Antibody Fv mutants against a PRC-barrel domain-containing protein from Haloarculaceae

Target, a PRC-barrel domain-containing protein from Haloarculaceae: MSQVLANELADKRVLTTDGQEIGTLYSITADLDSGALDTLIVETDRHEVYGIESNANGRVSLPADTLEAISEHVVITPPE
Starting antibody Fv, with HC for the heavy chain and LC for the light, each numbered straight along its sequence: VH: QVQLVESGGGVVQPGGSLRLSCAASGFTFSDYFMHWVRQVPGKGLEWVAIIHAQGDGKYYADSVQGRFTISRDNSKKTLFLRMNSLRAEDTAVYYCAKDIHPGGYMDYWGQGTLVTVSS VL: DIQMTQSPSTLSASVGDRVTITCRASQGILIALAWYQQKPGKAPKLLIYKASTLQSGVPSRFSGSGSGTEFTLTITSLQPEDFATYYCQQTLDKPTFGQGTKVEIK

Folding the sequences together gives this model.
Amino acid sequence: MSQVLANELADKRVLTTDGQEIGTLYSITADLDSGALDTLIVETDRHEVYGIESNANGRVSLPADTLEAISEHVVITPPE
Amino acid sequence: QVQLVESGGGVVQPGGSLRLSCAASGFTFSDYFMHWVRQVPGKGLEWVAIIHAQGDGKYYADSVQGRFTISRDNSKKTLFLRMNSLRAEDTAVYYCAKDIHPGGYMDYWGQGTLVTVSS
Amino acid sequence: DIQMTQSPSTLSASVGDRVTITCRASQGILIALAWYQQKPGKAPKLLIYKASTLQSGVPSRFSGSGSGTEFTLTITSLQPEDFATYYCQQTLDKPTFGQGTKVEIK
């Protein structure tokens, strides 16, 4: 299993760097071999985030390189 | 206070069409994803379709893809299911359900409307 | 599609009993799992979402646990109003339901 759950981060609000509320963090996955973060899974009511479409239940999978900061909130920025 | 009331069920021959409606009240309809779920009397539940809050995402179970169309009118607080090319296996009670959002959990359900497809 | 398998299909119990129902997913679904209660002639009622979060208004004798592929619903002291059919439902992707577990009075 290459997927890792970060349950202590679940339900944090997800914001852009300019403060737009995207939704809430559902999960973060990591590559078990390297330990590198892979994907942020965000629950959102938006059709898409940074050009990536949400699924039937309103979840979007964002590349981990969108992650800018974690504090009270998860802050994201457009992927490079 | 959340209420969902389905209507439009009835008896139809195979190959026929029906349009179901669901009138919503007691919540801000335009904020929530909405579902259709069906149940053959005496049997289990089968999810049918979901529509996103602004109507910009629509998803269907494989068993109804291409035959059913979910839609909504946020100004009238109404959810719809247009069913074409109906088959005997589509016979069921059809529920509309409100998504708790986020996540595909259905916190309020209507009473259901019966659709019977028989020759 | 993600298949959900419940066990047992039918369960006989007495008032006051501790009842457990299991639900197994055909692949990992994290905590994307709900439990519903349905009485004859009525619509389903949400009991638990996110595998273990109790819906508002649901009695505390209901609890859920599990993650990944195996989940349980527990009723710690069965009451007369709890005789019903219970369904699990995954919501990782397009929702699918388990086949149901009927809880009957012994």
The interfaces, and the changes in binding that go with them, were all predicted by a computational model; none was measured.

The first mutant carried HC Gly104Asn, in CDR-H3. Gly104 has no side chain, and it only grazed the target's Asn57. Applied to the running best, which was still the starting design, HC Gly104Asn was predicted to disfavor binding. The model did not settle on a confident placement for the new asparagine, so its contacts can't be read. The likely problem is size: asparagine puts a polar side chain where there had been almost nothing, close against the target. The starting design remained the running best.

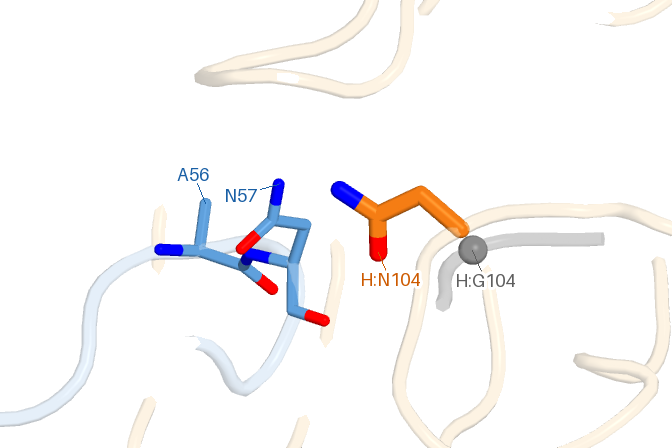
Close-up of HC Gly104Asn near target residues Ala56 and Asn57, with the old side chain in gray, the new one in orange and the target's residues in blue. Each close-up shows one of several predicted models, with close polar atoms joined by dashes; the text goes by what most predictions agree on, which may be fewer bonds.

The next mutation was HC His52Tyr, in CDR-H2. The histidine side chain hydrogen-bonded to the backbone of the target's Asn55 and Ala56. The HC His52Tyr variant's predicted affinity probably stayed level with the running best, so the mutation was not carried forward. The modelled contacts had nonetheless changed a good deal. Tyr52 packed against the target's Asp45, Arg46, His47, Ser54 and Gly58, and its side chain hydrogen-bonded to the backbone of Asn55 and Gly58. Meanwhile HC Phe33 lost its packing on the target's Asn57. That loss may have offset some of the gain, but the contacts alone don't explain why the result was so even.

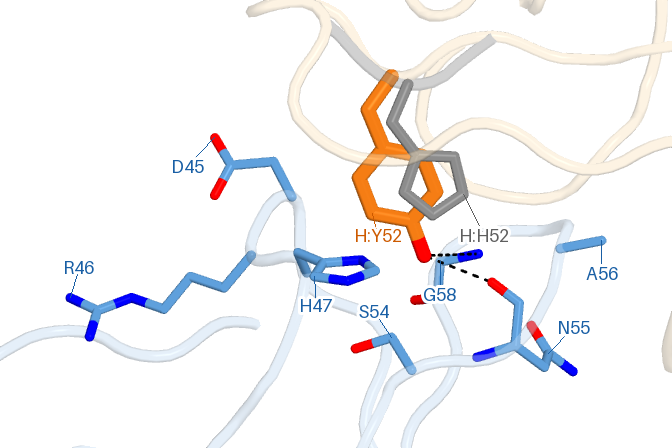
Close-up of HC His52Tyr with target residues Asp45, Arg46, His47, Ser54, Asn55, Ala56 and Gly58.

HC Ile50Trp also fell in CDR-H2. Ile50 packed against the target's Ala56, one small greasy contact beneath the loop that holds Asn55 and Asn57. With this variant on the binder, predicted affinity decreased relative to the running best, and Ile50 stayed. Tryptophan had no reliable modelled position. It is far bulkier than isoleucine, and a residue facing something as small as Ala56 may simply not have had room for it.

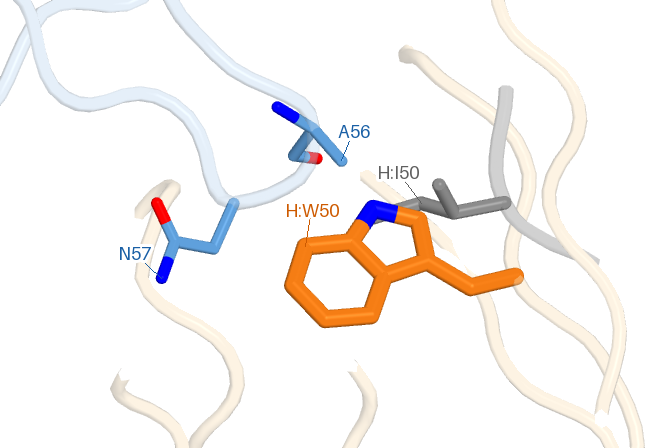
Close-up of HC Ile50Trp with target residues Ala56 and Asn57.

HC Gly104Gln returned to the CDR-H3 glycine, which in the running best still made only slight contact with the target's Asn57. For HC Gly104Gln, predicted binding deteriorated versus the running best, and the glycine was kept. The glutamine, too, was left without a trustworthy placement. Like asparagine, it is polar and much larger than glycine, so the same inference about size covers both mutants.

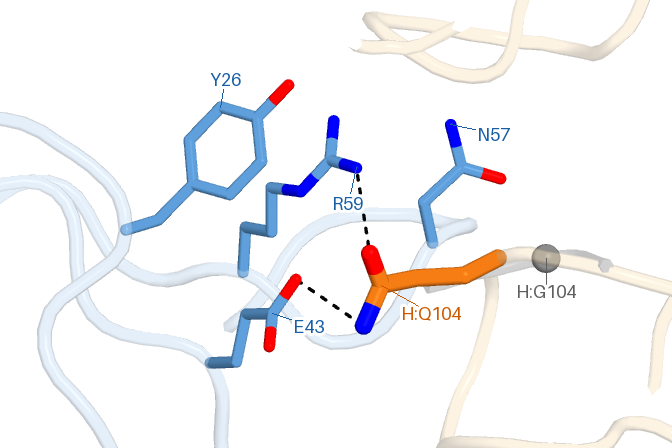
Close-up of HC Gly104Gln with target residues Tyr26, Glu43, Asn57 and Arg59.

Two heavy-chain mutations then came together: HC His35Arg in CDR-H1 and HC Asp56Asn in CDR-H2. His35 made only marginal contact with the target's Asn57. Asp56 did more, packing against the target's His47 and hydrogen-bonding to it through its own backbone. Applied to the running best, the pair was predicted to disfavor binding, and neither mutation was kept. Neither new residue was placed with confidence. The arginine brought extra bulk and positive charge, while the asparagine removed a negative charge beside His47. Either change could have hurt, and this mutant can't say which did.

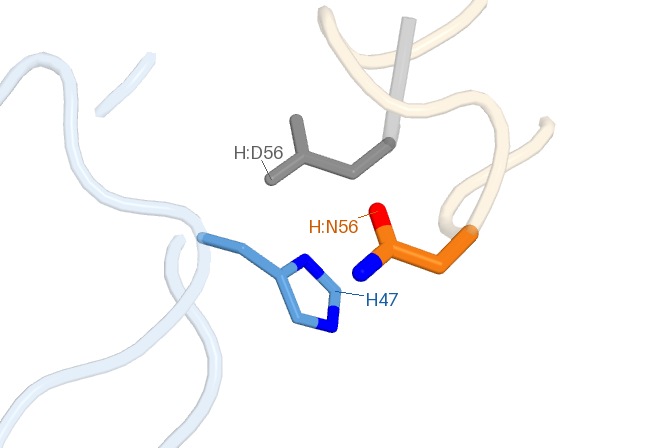
Close-up of HC Asp56Asn with target residue His47.

LC Ile31Leu was a conservative mutation in CDR-L1. Ile31 sat at the edge of the interface, in light contact with the target's Tyr26. The LC Ile31Leu variant's predicted affinity probably stayed level with the running best, and the isoleucine was retained. Leu31 made the same light contact with Tyr26. That fits the chemistry, since the two side chains are equal in size and similarly greasy, differing only in where they branch.

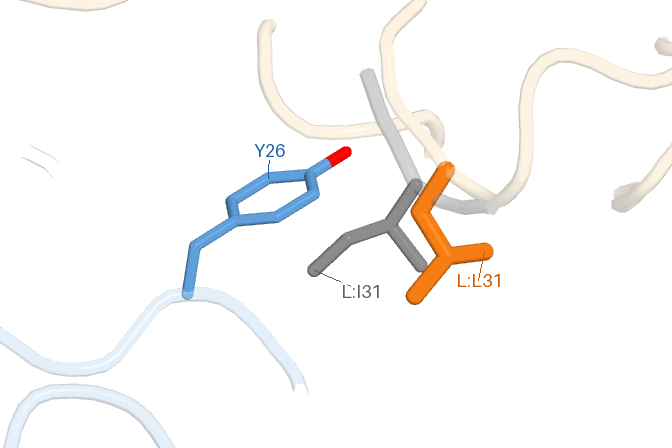
Close-up of LC Ile31Leu with target residue Tyr26.

HC Phe33Ile changed an aromatic residue in CDR-H1. Phe33 packed against three target residues, Asp45, Asn57 and Gly58. With this variant on the binder, predicted affinity decreased relative to the running best, and Phe33 stayed in place. The model gave no dependable position for Ile33. Isoleucine is still hydrophobic, but it is smaller and lacks the ring, so it probably could not cover the same surface.

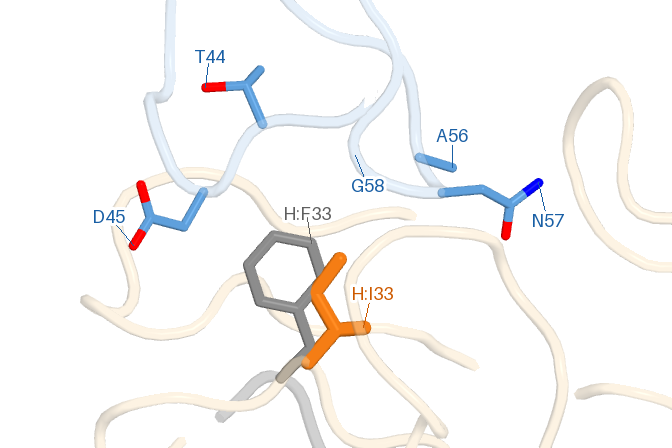
Close-up of HC Phe33Ile with target residues Thr44, Asp45, Ala56, Asn57 and Gly58.

The next mutant paired HC Phe33Leu with HC Pro102Ile. Phe33 had the same three target neighbors as before, and Pro102, in CDR-H3, packed against the target's Glu43. For the pair, predicted binding deteriorated versus the running best, and both original residues were kept. Neither replacement had a confident modelled position. Leucine, like isoleucine, gives up the aromatic ring at position 33, which may well account for part of the loss. The share due to Pro102Ile can't be separated out.

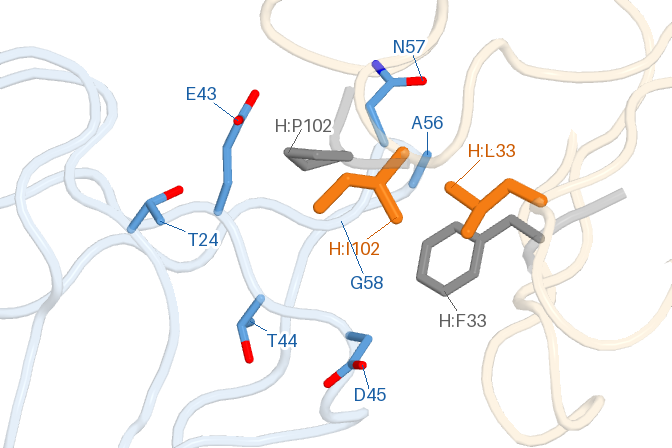
Close-up of HC Phe33Leu and HC Pro102Ile with target residues Thr24, Glu43, Thr44, Asp45, Ala56, Asn57 and Gly58.

HC Tyr59Thr altered another aromatic residue, this one in CDR-H2. Tyr59 packed against the target's Asn55 and Ala56, and its side chain hydrogen-bonded to the backbone of Ser54. Applied to the running best, HC Tyr59Thr was predicted to disfavor binding, so the tyrosine remained. Thr59 could not be placed reliably. Threonine keeps a hydroxyl but is much shorter and has no ring, so it probably lost the packing and may not have reached Ser54 at all.

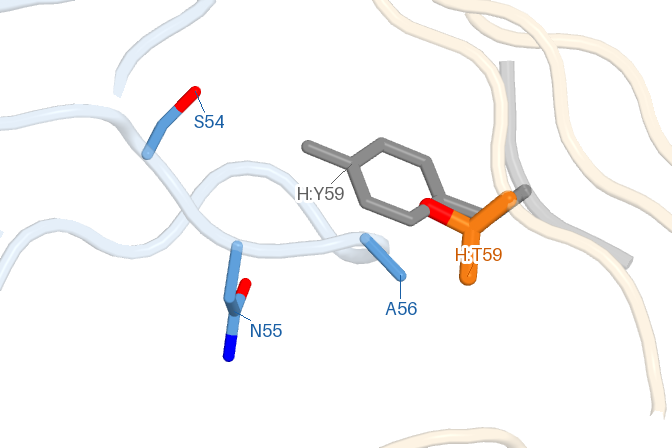
Close-up of HC Tyr59Thr with target residues Ser54, Asn55 and Ala56.

LC Pro95Asn moved to CDR-L3. Pro95 lay near the target's Asn57 but made only faint contact with it. The LC Pro95Asn variant's predicted affinity probably rose above the running best, and the mutation was carried forward. The Asn95 side chain now hydrogen-bonded to the target's Asn57. Around it, the backbone of LC Lys94 gained a hydrogen bond to Asn57 as the backbone of LC Asp93 lost one. The likely benefit is polarity: asparagine can hydrogen-bond with another asparagine through its side chain, and proline cannot.

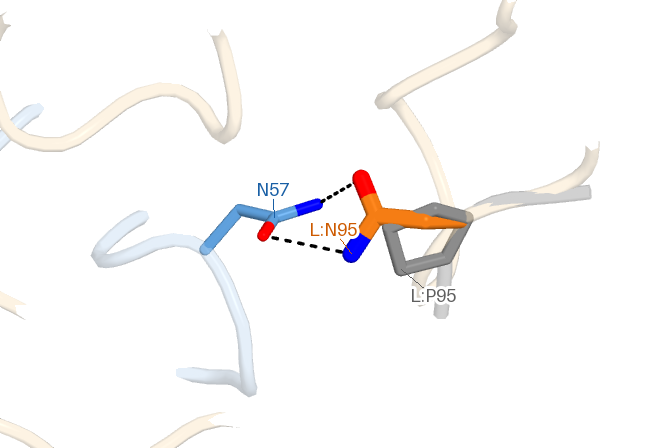
Close-up of LC Pro95Asn with target residue Asn57.

With Asn95 in place, LC Leu92Glu was made in the same loop. The leucine side chain made slight contact with the target's Asn55 and Arg59. With this variant on the binder, predicted affinity increased relative to the running best, and Glu92 joined Asn95 in the design. Its direct contacts stayed light, reaching the target's Tyr26, Asn55 and Arg59, while HC Pro102 regained its packing on Glu43. Having a negative charge near Arg59, where there had been a greasy side chain, is a plausible source of the gain, although no firm salt bridge was modelled.

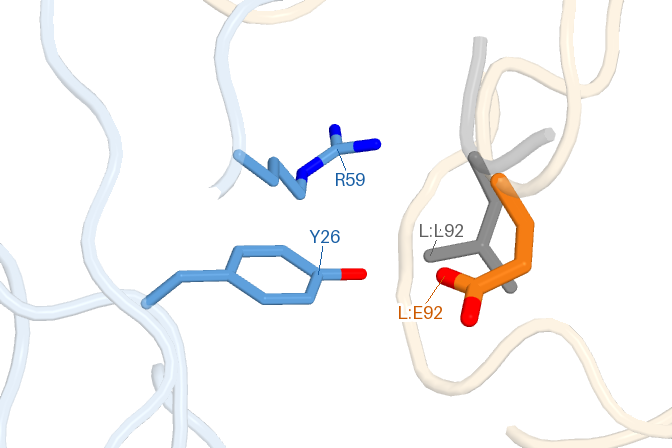
Close-up of LC Leu92Glu with target residues Tyr26 and Arg59.

HC His52Tyr came back, now together with LC Leu30Trp in CDR-L1. His52 still hydrogen-bonded through its side chain to the backbone of the target's Asn55 and Ala56, and Leu30 packed against the target's Gln3, Leu5 and Tyr26. For the pair, predicted binding improved over the running best, and both mutations were carried forward. Tyr52 packed on the target's Asp45, Arg46, His47 and Ser54 and hydrogen-bonded to the backbone of Asn55 and Gly58. Trp30 covered Leu5, Tyr26 and Ser27. HC Tyr59 also picked up packing on His47 and hydrogen bonds to His47 and Glu53. Some contacts were lost: Phe33 with Asn57, Pro102 with Glu43, and the backbone hydrogen bond from LC Ala32 to Tyr26. Larger aromatic surface at both sites probably helped. Tyr52 alone had been level in the starting design, which points toward Trp30 or the combination, but Trp30 was never modelled by itself.

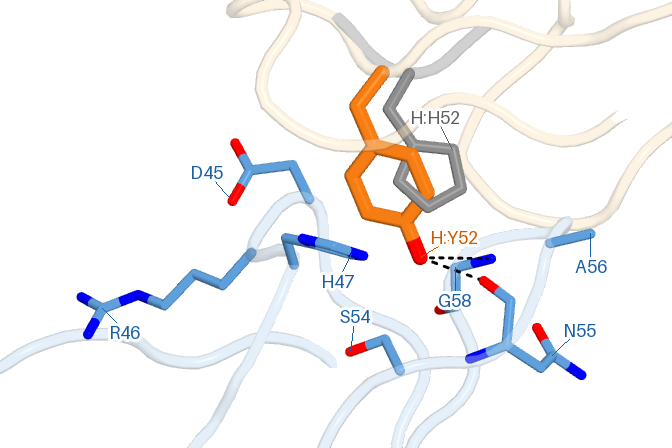
Close-up of HC His52Tyr with target residues Asp45, Arg46, His47, Ser54, Asn55, Ala56 and Gly58.

The next mutant combined HC Tyr52Arg with LC Lys94Asp. Tyr52 had the broad contacts just described, and Lys94 hydrogen-bonded to the target's Asn57 through its backbone. Applied to the running best, the pair was predicted to disfavor binding strongly, and neither mutation was kept. Arg52 was not short of contacts. Its side chain hydrogen-bonded to the backbone of Arg46, Ser54 and Asn55 and to His47 and Ser54, and Asp94 kept the backbone bond to Asn57. But packing on Asp45 and Arg46 was gone, and HC Tyr59 lost its contacts with His47. Trading an aromatic ring for a positive charge beside the target's Arg46 may explain part of the large drop; the effect of Asp94 remains unknown.

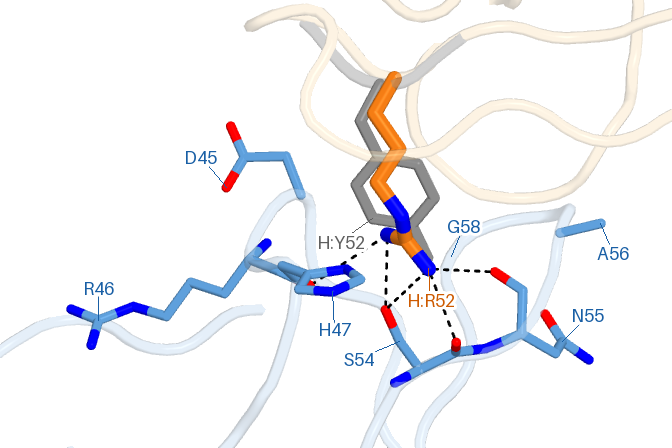
Close-up of HC Tyr52Arg with target residues Asp45, Arg46, His47, Ser54, Asn55, Ala56 and Gly58.

Two light-chain mutations followed as a pair, LC Trp30Lys in CDR-L1 and LC Lys50Asn in CDR-L2. Trp30 packed against the target's Leu5, Tyr26 and Ser27. Lys50, which had formed a salt bridge with the target's Asp11 in the starting design, now formed one with Glu43. The double mutant's predicted affinity probably sank below the running best, and both residues were kept. Lys30 was left with a glancing contact to the target's Ile41, and Asn50 with one to Tyr26. HC Phe33 and HC Ile50 did gain packing on Asn57, evidently without making up the difference. The pair gave up both an aromatic surface and a salt bridge, and the model can't divide the loss between them.

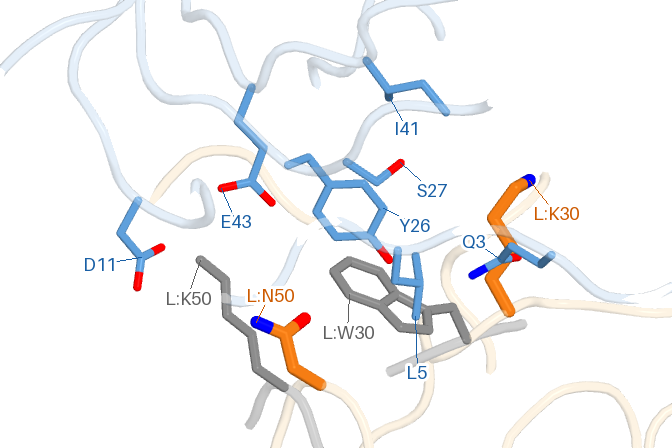
Close-up of LC Trp30Lys and LC Lys50Asn with target residues Gln3, Leu5, Asp11, Tyr26, Ser27, Ile41 and Glu43.

HC Gln54Lys was made in CDR-H2, at a position where the glutamine had no lasting contact with the target. With this variant on the binder, predicted affinity matched the running best, and Gln54 was kept. Lys54 made no lasting contact either. A side chain that does not engage the target can probably gain a charge here with little effect.

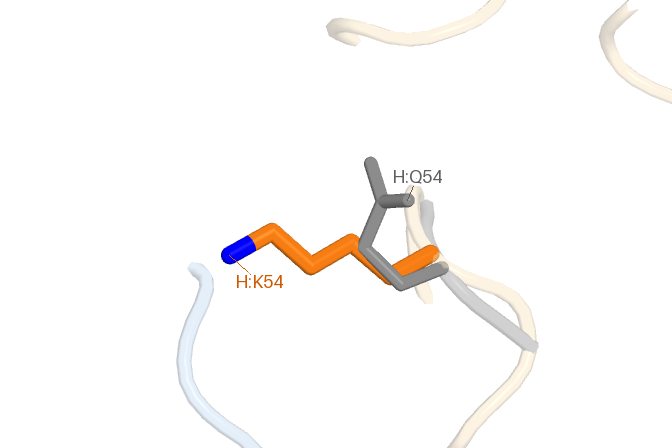
Close-up of HC Gln54Lys, with no target residue close enough to be drawn.

The overall best was therefore the design carrying HC His52Tyr, LC Leu30Trp, LC Leu92Glu and LC Pro95Asn. Its binding was predicted to be far better than that of the starting design, with moderate confidence in the modelled interface.

Final design: VH: QVQLVESGGGVVQPGGSLRLSCAASGFTFSDYFMHWVRQVPGKGLEWVAIIYAQGDGKYYADSVQGRFTISRDNSKKTLFLRMNSLRAEDTAVYYCAKDIHPGGYMDYWGQGTLVTVSS VL: DIQMTQSPSTLSASVGDRVTITCRASQGIWIALAWYQQKPGKAPKLLIYKASTLQSGVPSRFSGSGSGTEFTLTITSLQPEDFATYYCQQTEDKNTFGQGTKVEIK

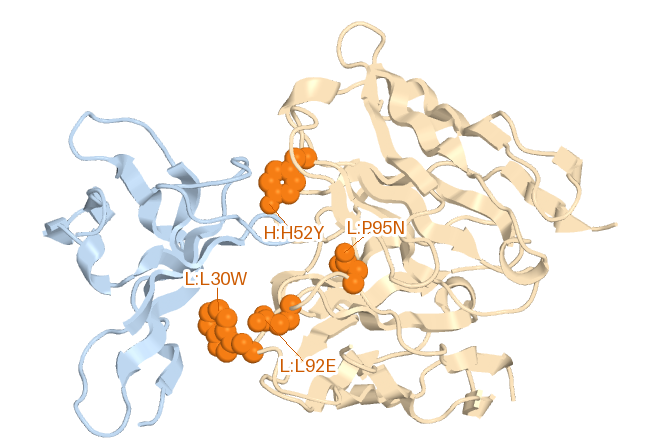
The whole final complex, with the target in pale blue, the binder in pale orange and the side chains that differ from the start as orange spheres.

What this target wants, as far as the predictions go, is aromatic surface on the heavy chain around its loops at residues 44 to 47 and 53 to 58. They favor keeping Phe at HC 33, where Ile did worse alone and Leu did worse alongside Pro102Ile, and Tyr at HC 59, where Thr did worse. Tyr also suits HC 52, though it was level alone and gained only in company with LC Trp30; Arg there went with a large loss, in a pair. HC 50, facing Ala56, favors Ile over the much bulkier Trp. HC 104 favors bare glycine, since both larger polar side chains did worse.

On the light chain, the predictions favor a polar, hydrogen-bonding side chain at LC 95, facing Asn57, and an acidic one at LC 92, near Arg59. Each of those gains came from a single mutation. They also favor a broad aromatic at LC 30 against Leu5 and Tyr26, and a positive charge at LC 50, within reach of the target's acidic Asp11 and Glu43. The evidence for those two comes only from paired mutations and is softer. So is the case for leaving HC His35, HC Asp56 and HC Pro102 alone. LC 31 and HC 54 tolerated the one change made at each, so they look like poor places to seek affinity. The main things to avoid are bulk where the fit is close, and the loss of aromatic rings that cover the target's loops.